Side-chain substitutions in a minibinder designed against a recombinase

The target was a recombinase, with the sequence: MDNMSIYNALRTPPKEALTPITEGRMKGKSDISPMWRIKALTERFGPCGIGWKYEMTRQWLETGAEGSIKAFCNILLYVKYEDKWSEAIPGTGGSSFVAKERNGLYTSDECYKMALTDAISVACKALGMAGDVYWQNDPTKYIERPQSEPDKPGPICNRCGKRLQPVRGRDGRTRTPEQTADYSRKTYGHVLCMNCQKQERENDGAAGYRGGER

The starting 91-residue minibinder had the sequence: PSANAKQLLRRYEMIKGKKTGEPTLDDLAMAMKDMVAIANEPSMTQADVQQMKNFTRELAAIINLHKRGGKRAAHRKLVRLLRRVLAALYR

Predicted starting complex, target first:
Amino acid sequence: MDNMSIYNALRTPPKEALTPITEGRMKGKSDISPMWRIKALTERFGPCGIGWKYEMTRQWLETGAEGSIKAFCNILLYVKYEDKWSEAIPGTGGSSFVAKERNGLYTSDECYKMALTDAISVACKALGMAGDVYWQNDPTKYIERPQSEPDKPGPICNRCGKRLQPVRGRDGRTRTPEQTADYSRKTYGHVLCMNCQKQERENDGAAGYRGGER
Amino acid sequence: PSANAKQLLRRYEMIKGKKTGEPTLDDLAMAMKDMVAIANEPSMTQADVQQMKNFTRELAAIINLHKRGGKRAAHRKLVRLLRRVLAALYR
Repeated sequence: MDNMSIYNALRTPPKEALTPITEGRMKGKSDISPMWRIKALTERFGPCGIGWKYEMTRQWLETGAEGSIKAFCNILLYVKYEDKWSEAIPGTGGSSFVAKERNGLYTSDECYKMALTDAISVACKALGMAGDVYWQNDPTKYIERPQSEPDKPGPICNRCGKRLQPVRGRDGRTRTPEQTADYSRKTYGHVLCMNCQKQERENDGAAGYRGGER
Repeated sequence: PSANAKQLLRRYEMIKGKKTGEPTLDDLAMAMKDMVAIANEPSMTQADVQQMKNFTRELAAIINLHKRGGKRAAHRKLVRLLRRVLAALYR
């Protein structure tokens, strides 16, 4: 069994599962649909309760400055693989309950629900869920982010995080970044630039013939 | 009643005994901390936690009123709120 088979099945959310984040520390990055996570787990492992499950082990509140409050939740995630339940995969999530805003304190009606959703996302990350998005969102000190280009259109390589560039083929034609991304999705299951496609081909040897539309 | 409930009772008595409008923002924030400690107790049911969250929403509104300069009204609302919270905890 390939150690990457689960990771590769879960790593690339479809475009419709992503929503740009427009404010705060995560501005310019993508938010991932919680419903897509559930669908991805269900497709890979089977229905909740049969092929995957989670157990909430704790929820609690923590105070911050001047009356602010955050809610937290711990879960244990389990997936069934080769007819056996996995070991527990822990996740801790948090959400604001009482937030300190410019005009005073604001309260959330669903802080525990949001904390639970966050905890599940953390546990799923250990399985590789949406890993390609997290690579793009990773705020590393060695990657310079152009401040003037946060909304620039175009596909991004899921392995290296760089925006795909037009590529001139051996036939002299220029392929758009969208054409390269479409080929990469069909061939390798996620969006890769030409350099990362080459590396993937060398590692896999034969991936490239499964290109059906759906 | 839990140690956290007894702490809230002591805070209520202190706040009630102050002159009208005298409680500070810190007094209100400490009341919030007491209520959160109660909400975190293992004996709390889901319904109990929801009730405590509702009380916490009321306290957040009182803190906002205090910050806007309504200190006398915030003091009176705080005393009434803590009385309701304690009544729920001791019964």

All structures and effects on binding described here were computed, and none was measured.

The first round introduced K53N + R57F into helix 3 of the binder, and predicted affinity fell. K53 had lain against target F97 and Y112, whereas the shorter asparagine reached only F97. R57 had combined packing on target F97 and T107 with a hydrogen bond to the S108 backbone and a salt bridge to D109. Phenylalanine kept the packing and added target V98, but could make neither polar interaction. Either substitution may have caused the decline, and the starting design remained the parent sequence.

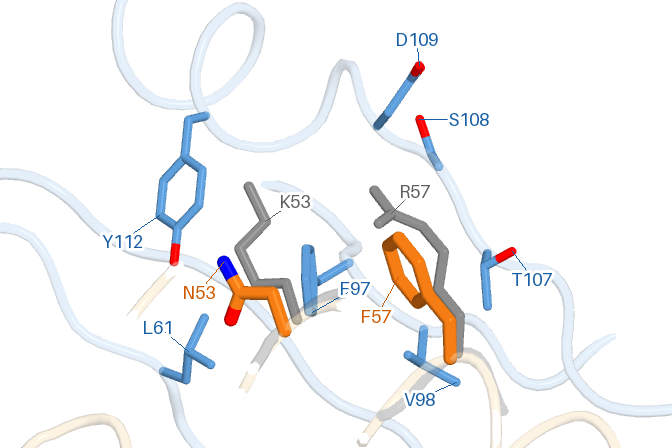
R57F + K53N near target F97, V98, T107, S108, D109 and Y112, with old side chains in gray, new ones in orange and target residues in blue. Each close-up shows one of several predicted models, with close polar atoms joined by dashes; a bond that most other predictions lack is treated as absent in the text.

V36I + N40L + I63A + K67E was predicted to be severely damaging. No reliable binding mode emerged, so only the parent's contacts offer clues. In binder helix 2, V36 had rested on target L61, T63 and I69, and N40 had hydrogen-bonded to the L61 backbone, which a leucine side chain cannot do. In helix 3, alanine shortened the side chain that met target L105, and K67E reversed the charge facing target E66.

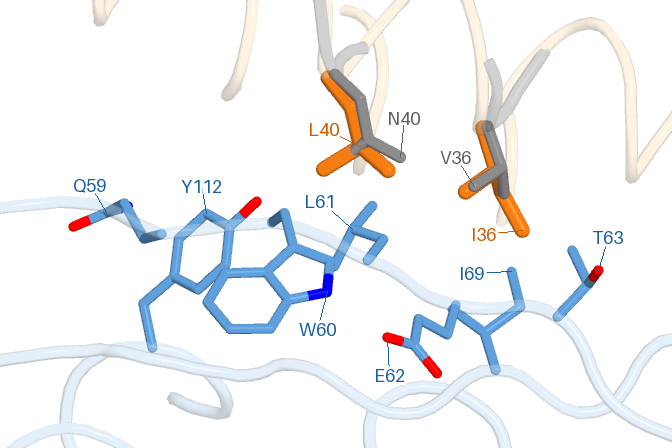
V36I + N40L, superposed on the parent complex, near target W60, L61, T63 and I69.

M14R, in binder helix 1, was predicted to be tolerated. Neither methionine nor arginine made persistent contact with the target, which probably explains why the added charge mattered little. The substitution was not carried forward.

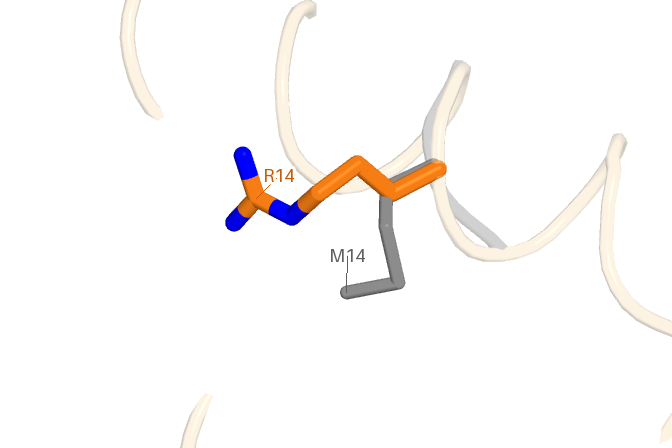
M14R, with no target residue close enough to be shown.

With T56W + I63Q in helix 3, predicted affinity fell steeply. The variant could not be placed on the target with confidence. In the parent, T56 had touched target F97 and I63 had touched target L105. Tryptophan may have been too bulky for the first site, or glutamine too polar for the second.

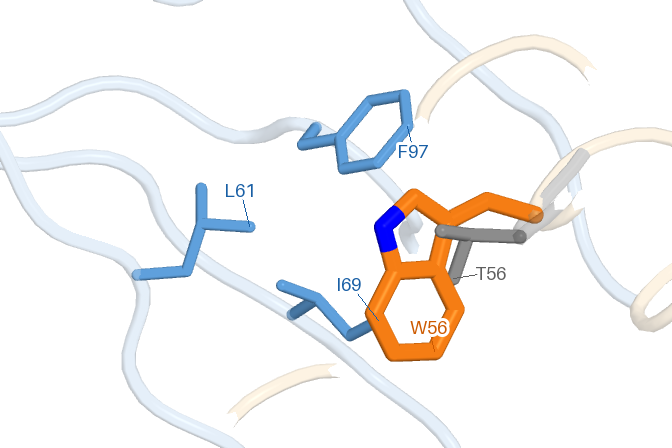
T56W near target L61, I69 and F97.

N64Y, also in helix 3, was predicted to destabilize the complex. The asparagine had fitted against target G104 and L105 and hydrogen-bonded to the L105 backbone. Tyrosine gave up these interactions and lay against target K100 instead. Binder A60 also lost target L105, and R57 lost its bond to target S108, while M32 and K67 gained some packing. This single substitution suggested that the site suits a compact amide able to pair with exposed backbone.

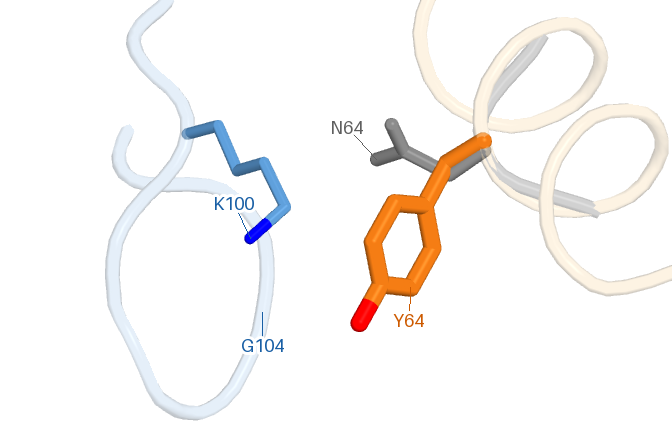
N64Y near target K100 and G104, with the parent binder superposed on the variant complex.

The next round combined A29H + M32L + N40W + A60I and was predicted to be highly damaging. No dependable model of the complex resulted. Binder A29 had only grazed target G67, but M32 had covered target G67 and I69, and A60 had met L105. N40W replaced the amide that bonded to the target L61 backbone with a large ring system. Crowding was plausible, although it could not be traced to one position.

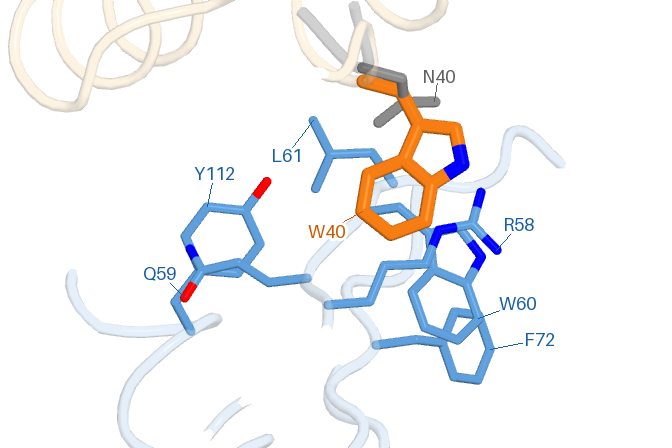
N40W, superposed on the parent complex, near target Q59, W60, L61 and Y112.

Predicted affinity also dropped sharply for K33Y + R57L + I63Q + K67Y. The binding mode was again uncertain. The substitutions removed the positive charges that had paired binder R57 with target D109 and binder K67 with target E66. They also put a ring where K33 had touched target T63, and a polar group where I63 had met target L105.

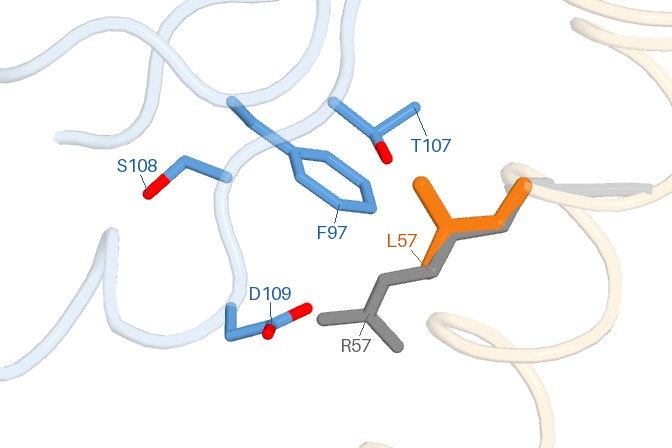
R57L, superposed on the parent complex, near target F97, T107, S108 and D109.

K53Y alone was predicted to be damaging. The tyrosine, in helix 3, kept target F97 but exchanged Y112 for L61. Binder V49 lost target Y112 as well, T56 shifted from target F97 to I69, and R57 lost its hydrogen bond to target S108. A rigid ring apparently fitted between F97 and Y112 less well than the flexible lysine chain.

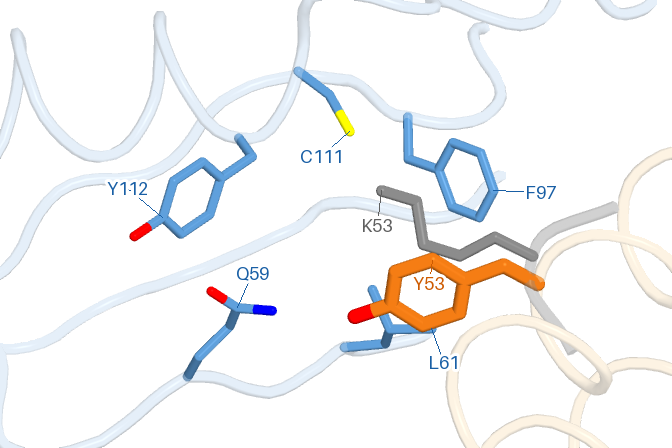
K53Y near target L61, F97 and Y112.

The charge reversal K33E, in helix 2, left predicted affinity essentially unchanged and was not adopted. Glutamate lay against target T63 as lysine had, suggesting that this contact did not depend on charge. Binder T56 again moved from target F97 to I69, and the bond from R57 to target S108 disappeared. Since these shifts carried no evident cost here, the loss of Y112 became the likelier explanation for the K53Y result.

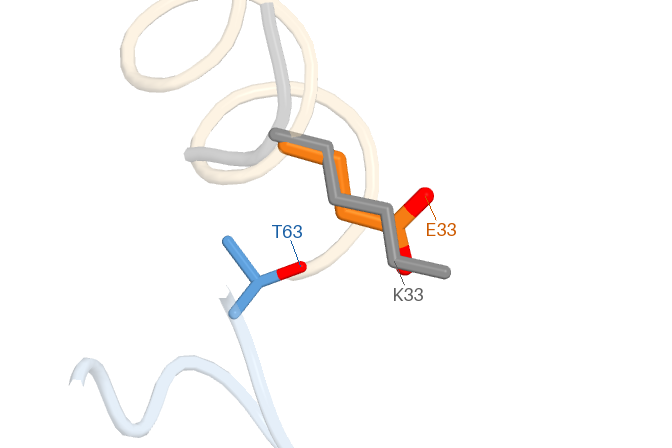
K33E beside target T63.

V36Y + R57M + N64I + K67I was predicted to destabilize the complex greatly. No credible arrangement of the two proteins was found. Tyrosine needed much more room than valine had occupied against target L61, T63 and I69. The other substitutions removed the polar groups that had engaged target S108, D109, E66 and the L105 backbone. Either kind of change could have contributed.

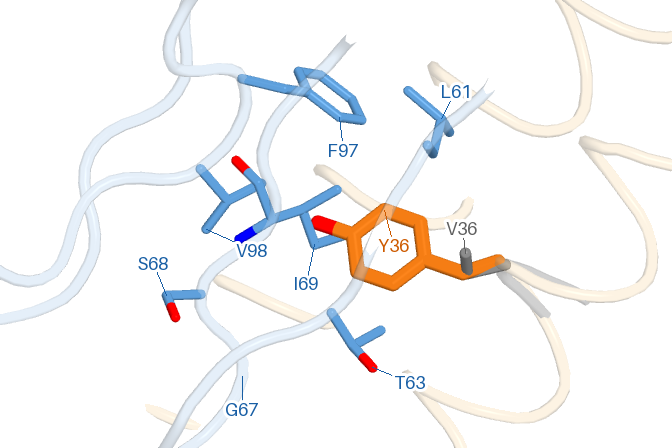
V36Y, superposed on the parent complex, near target L61, T63 and I69.

A60V, in helix 3, was predicted to be advantageous. Alanine had reached only target L105, whereas valine also met V98 and T107. Its branched side chain probably filled spare room over these strand residues and buried more nonpolar surface. The salt bridge between binder K67 and target E66 disappeared, so it was evidently dispensable in the model. This variant became the parent sequence.

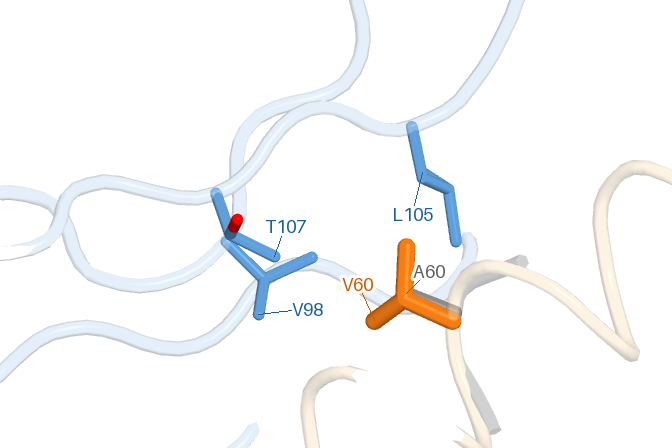
A60V near target V98, L105 and T107.

Predicted affinity rose with D48E + K53M, both in helix 3. Position 48 had no lasting contact with the target in either form. M53 retained target F97 and Y112, although binder V49 drew away from Y112. Methionine is long and flexible like lysine but has no charge to bury between aromatic rings, and unlike the asparagine and tyrosine tried earlier, it reached both. That made K53M the more plausible contributor, though it was not tested alone. Both substitutions were carried forward.

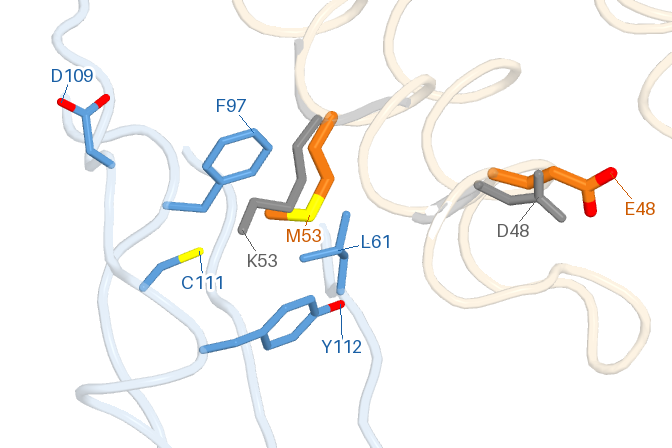
K53M + D48E near target F97, D109 and Y112.

M32T + V49M + R57L + N64A was predicted to be strongly damaging. Binder M49 gained packing against target Q59, W60 and Y112, but T32 scarcely reached target I69. L57 kept target F97 and T107 without the arginine's polar interactions with S108 and D109. A64 lost the target altogether, including the bond to the L105 backbone, and binder I63 also left L105. Added packing in one place apparently could not offset these losses.

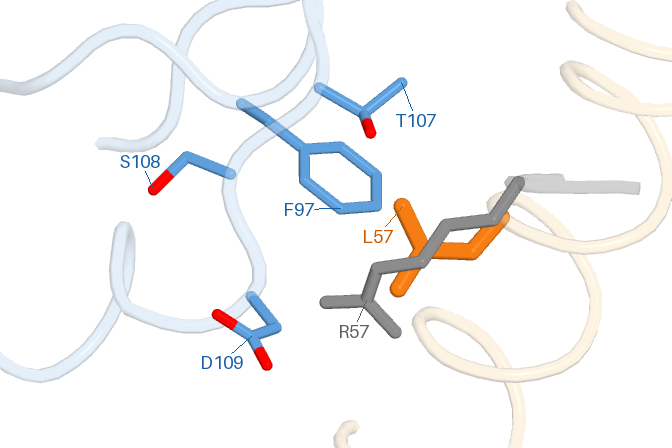
R57L near target F97, T107, S108 and D109.

The combination A5M + A29L + T56L + A61N was predicted to stabilize the complex. Binder positions 5 and 61 made no sustained contact with the target, and L29 only brushed target E66 and G67. L56 lay against target F97, perhaps a better partner for that ring than the polar threonine had been. Yet binder V36 lost target I69, N40 lost its packing on target L61, and R57 lost its salt bridge to target D109. The contacts thus did not clearly explain the gain. All four substitutions entered the parent sequence.

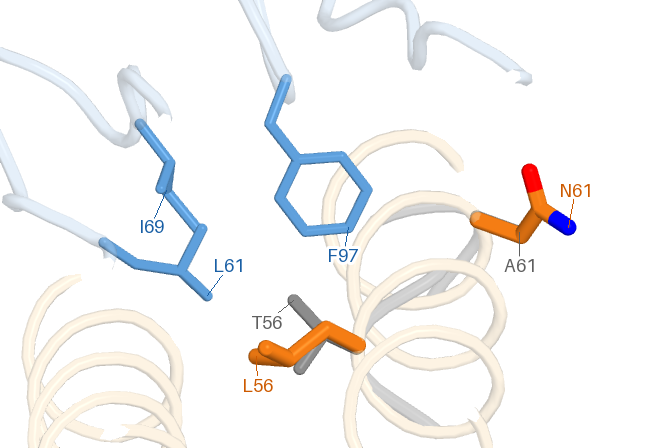
T56L + A61N near target L61, I69 and F97.

With K33R + A39D + L56F + R57N, predicted affinity fell. The binder settled on the target in a different way. In helix 2, R33 left target T63 to pack against F72 and T92 and form a salt bridge with E62, while D39 paired with target K125. In helix 3, neither F56 nor N57 stayed in touch with the target. The new ion pairs seemingly did not compensate for leaving the surface around F97.

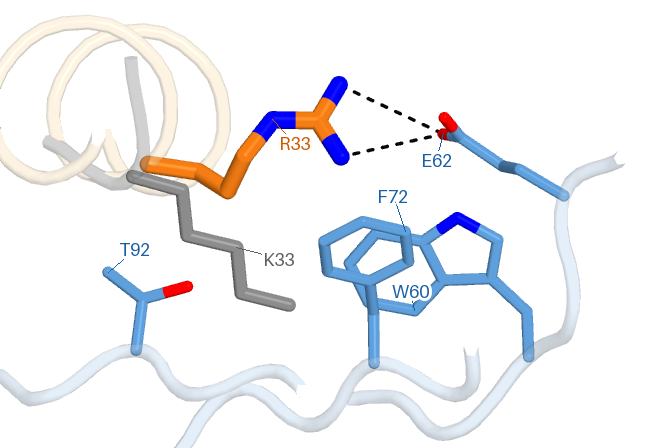
K33R near target W60, E62, F72 and T92, with the parent binder superposed on the variant complex.

I38L was predicted to be neutral and was not retained. Neither side chain at this helix 2 position engaged the target consistently, so exchanging one aliphatic residue for its isomer had little to disturb.

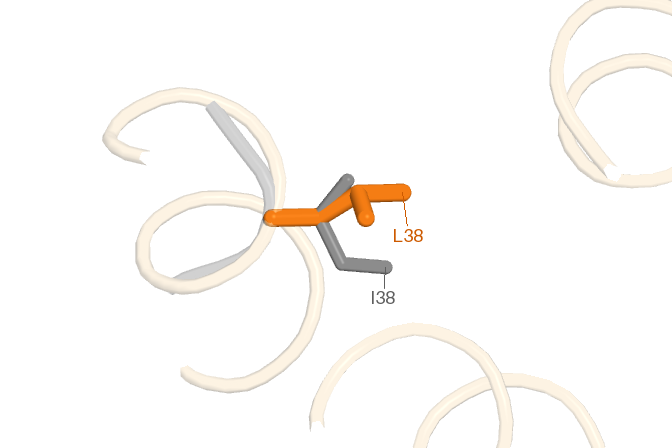
I38L, with no target residue near enough to be drawn.

N40K, in helix 2, was predicted to destabilize the complex. Asparagine had rested on target W60 and hydrogen-bonded to the L61 backbone. Lysine packed against both residues and formed a salt bridge with target E62, but lost the backbone bond. Binder V36 regained target I69, and R57 regained its salt bridge to target D109, yet these gains did not suffice. A well-placed hydrogen bond to the strand was probably worth more than ion pairs, whose benefit is often offset by the cost of shedding water.

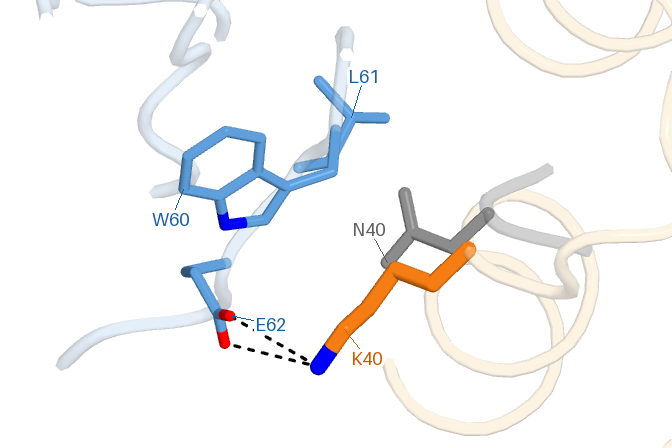
N40K near target W60, L61 and E62.

The best design carried A5M + A29L + D48E + K53M + T56L + A60V + A61N. Its predicted affinity was far higher than that of the starting design, and its interface was modelled with confidence.

Its sequence was: PSANMKQLLRRYEMIKGKKTGEPTLDDLLMAMKDMVAIANEPSMTQAEVQQMMNFLRELVNIINLHKRGGKRAAHRKLVRLLRRVLAALYR

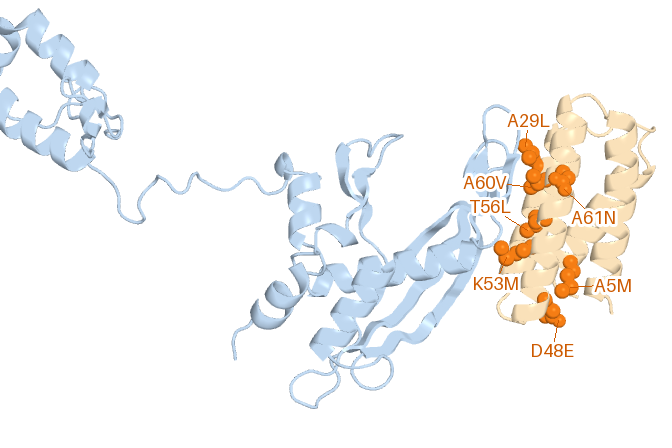
The whole final complex, with the target in pale blue, the binder in pale orange and side chains that differ from the start as orange spheres.

The predictions favored a binder that laid two helices across the target's strands, with mostly aliphatic packing flanked by hydrogen bonds to backbone. In binder helix 3, they favored flexible methionine at 53 against target L61, F97 and Y112, leucine at 56 against F97, valine at 60 against V98, L105 and T107, and isoleucine at 63 against L105. Only the benefit of V60 was isolated. In helix 2, binder M32 covered target G67 and I69, and V36 met L61 and T63, while position 33 accepted either charge beside T63.

Among polar residues, the predictions favored asparagine at binder positions 40 and 64, bonded to the backbones of target L61 and L105. Binder R57 packed on target F97 and T107 and bonded to the S108 backbone, and every variant replacing it fared worse, though always with other substitutions present. Binder Q46 added a hydrogen bond to target Q59 in the final model. Salt bridges to target E66 and D109 appeared dispensable. The predictions argued against tyrosine at binder positions 53 and 64, against trading a backbone hydrogen bond for an ion pair, and against replacing several established packing and hydrogen-bonding residues at once.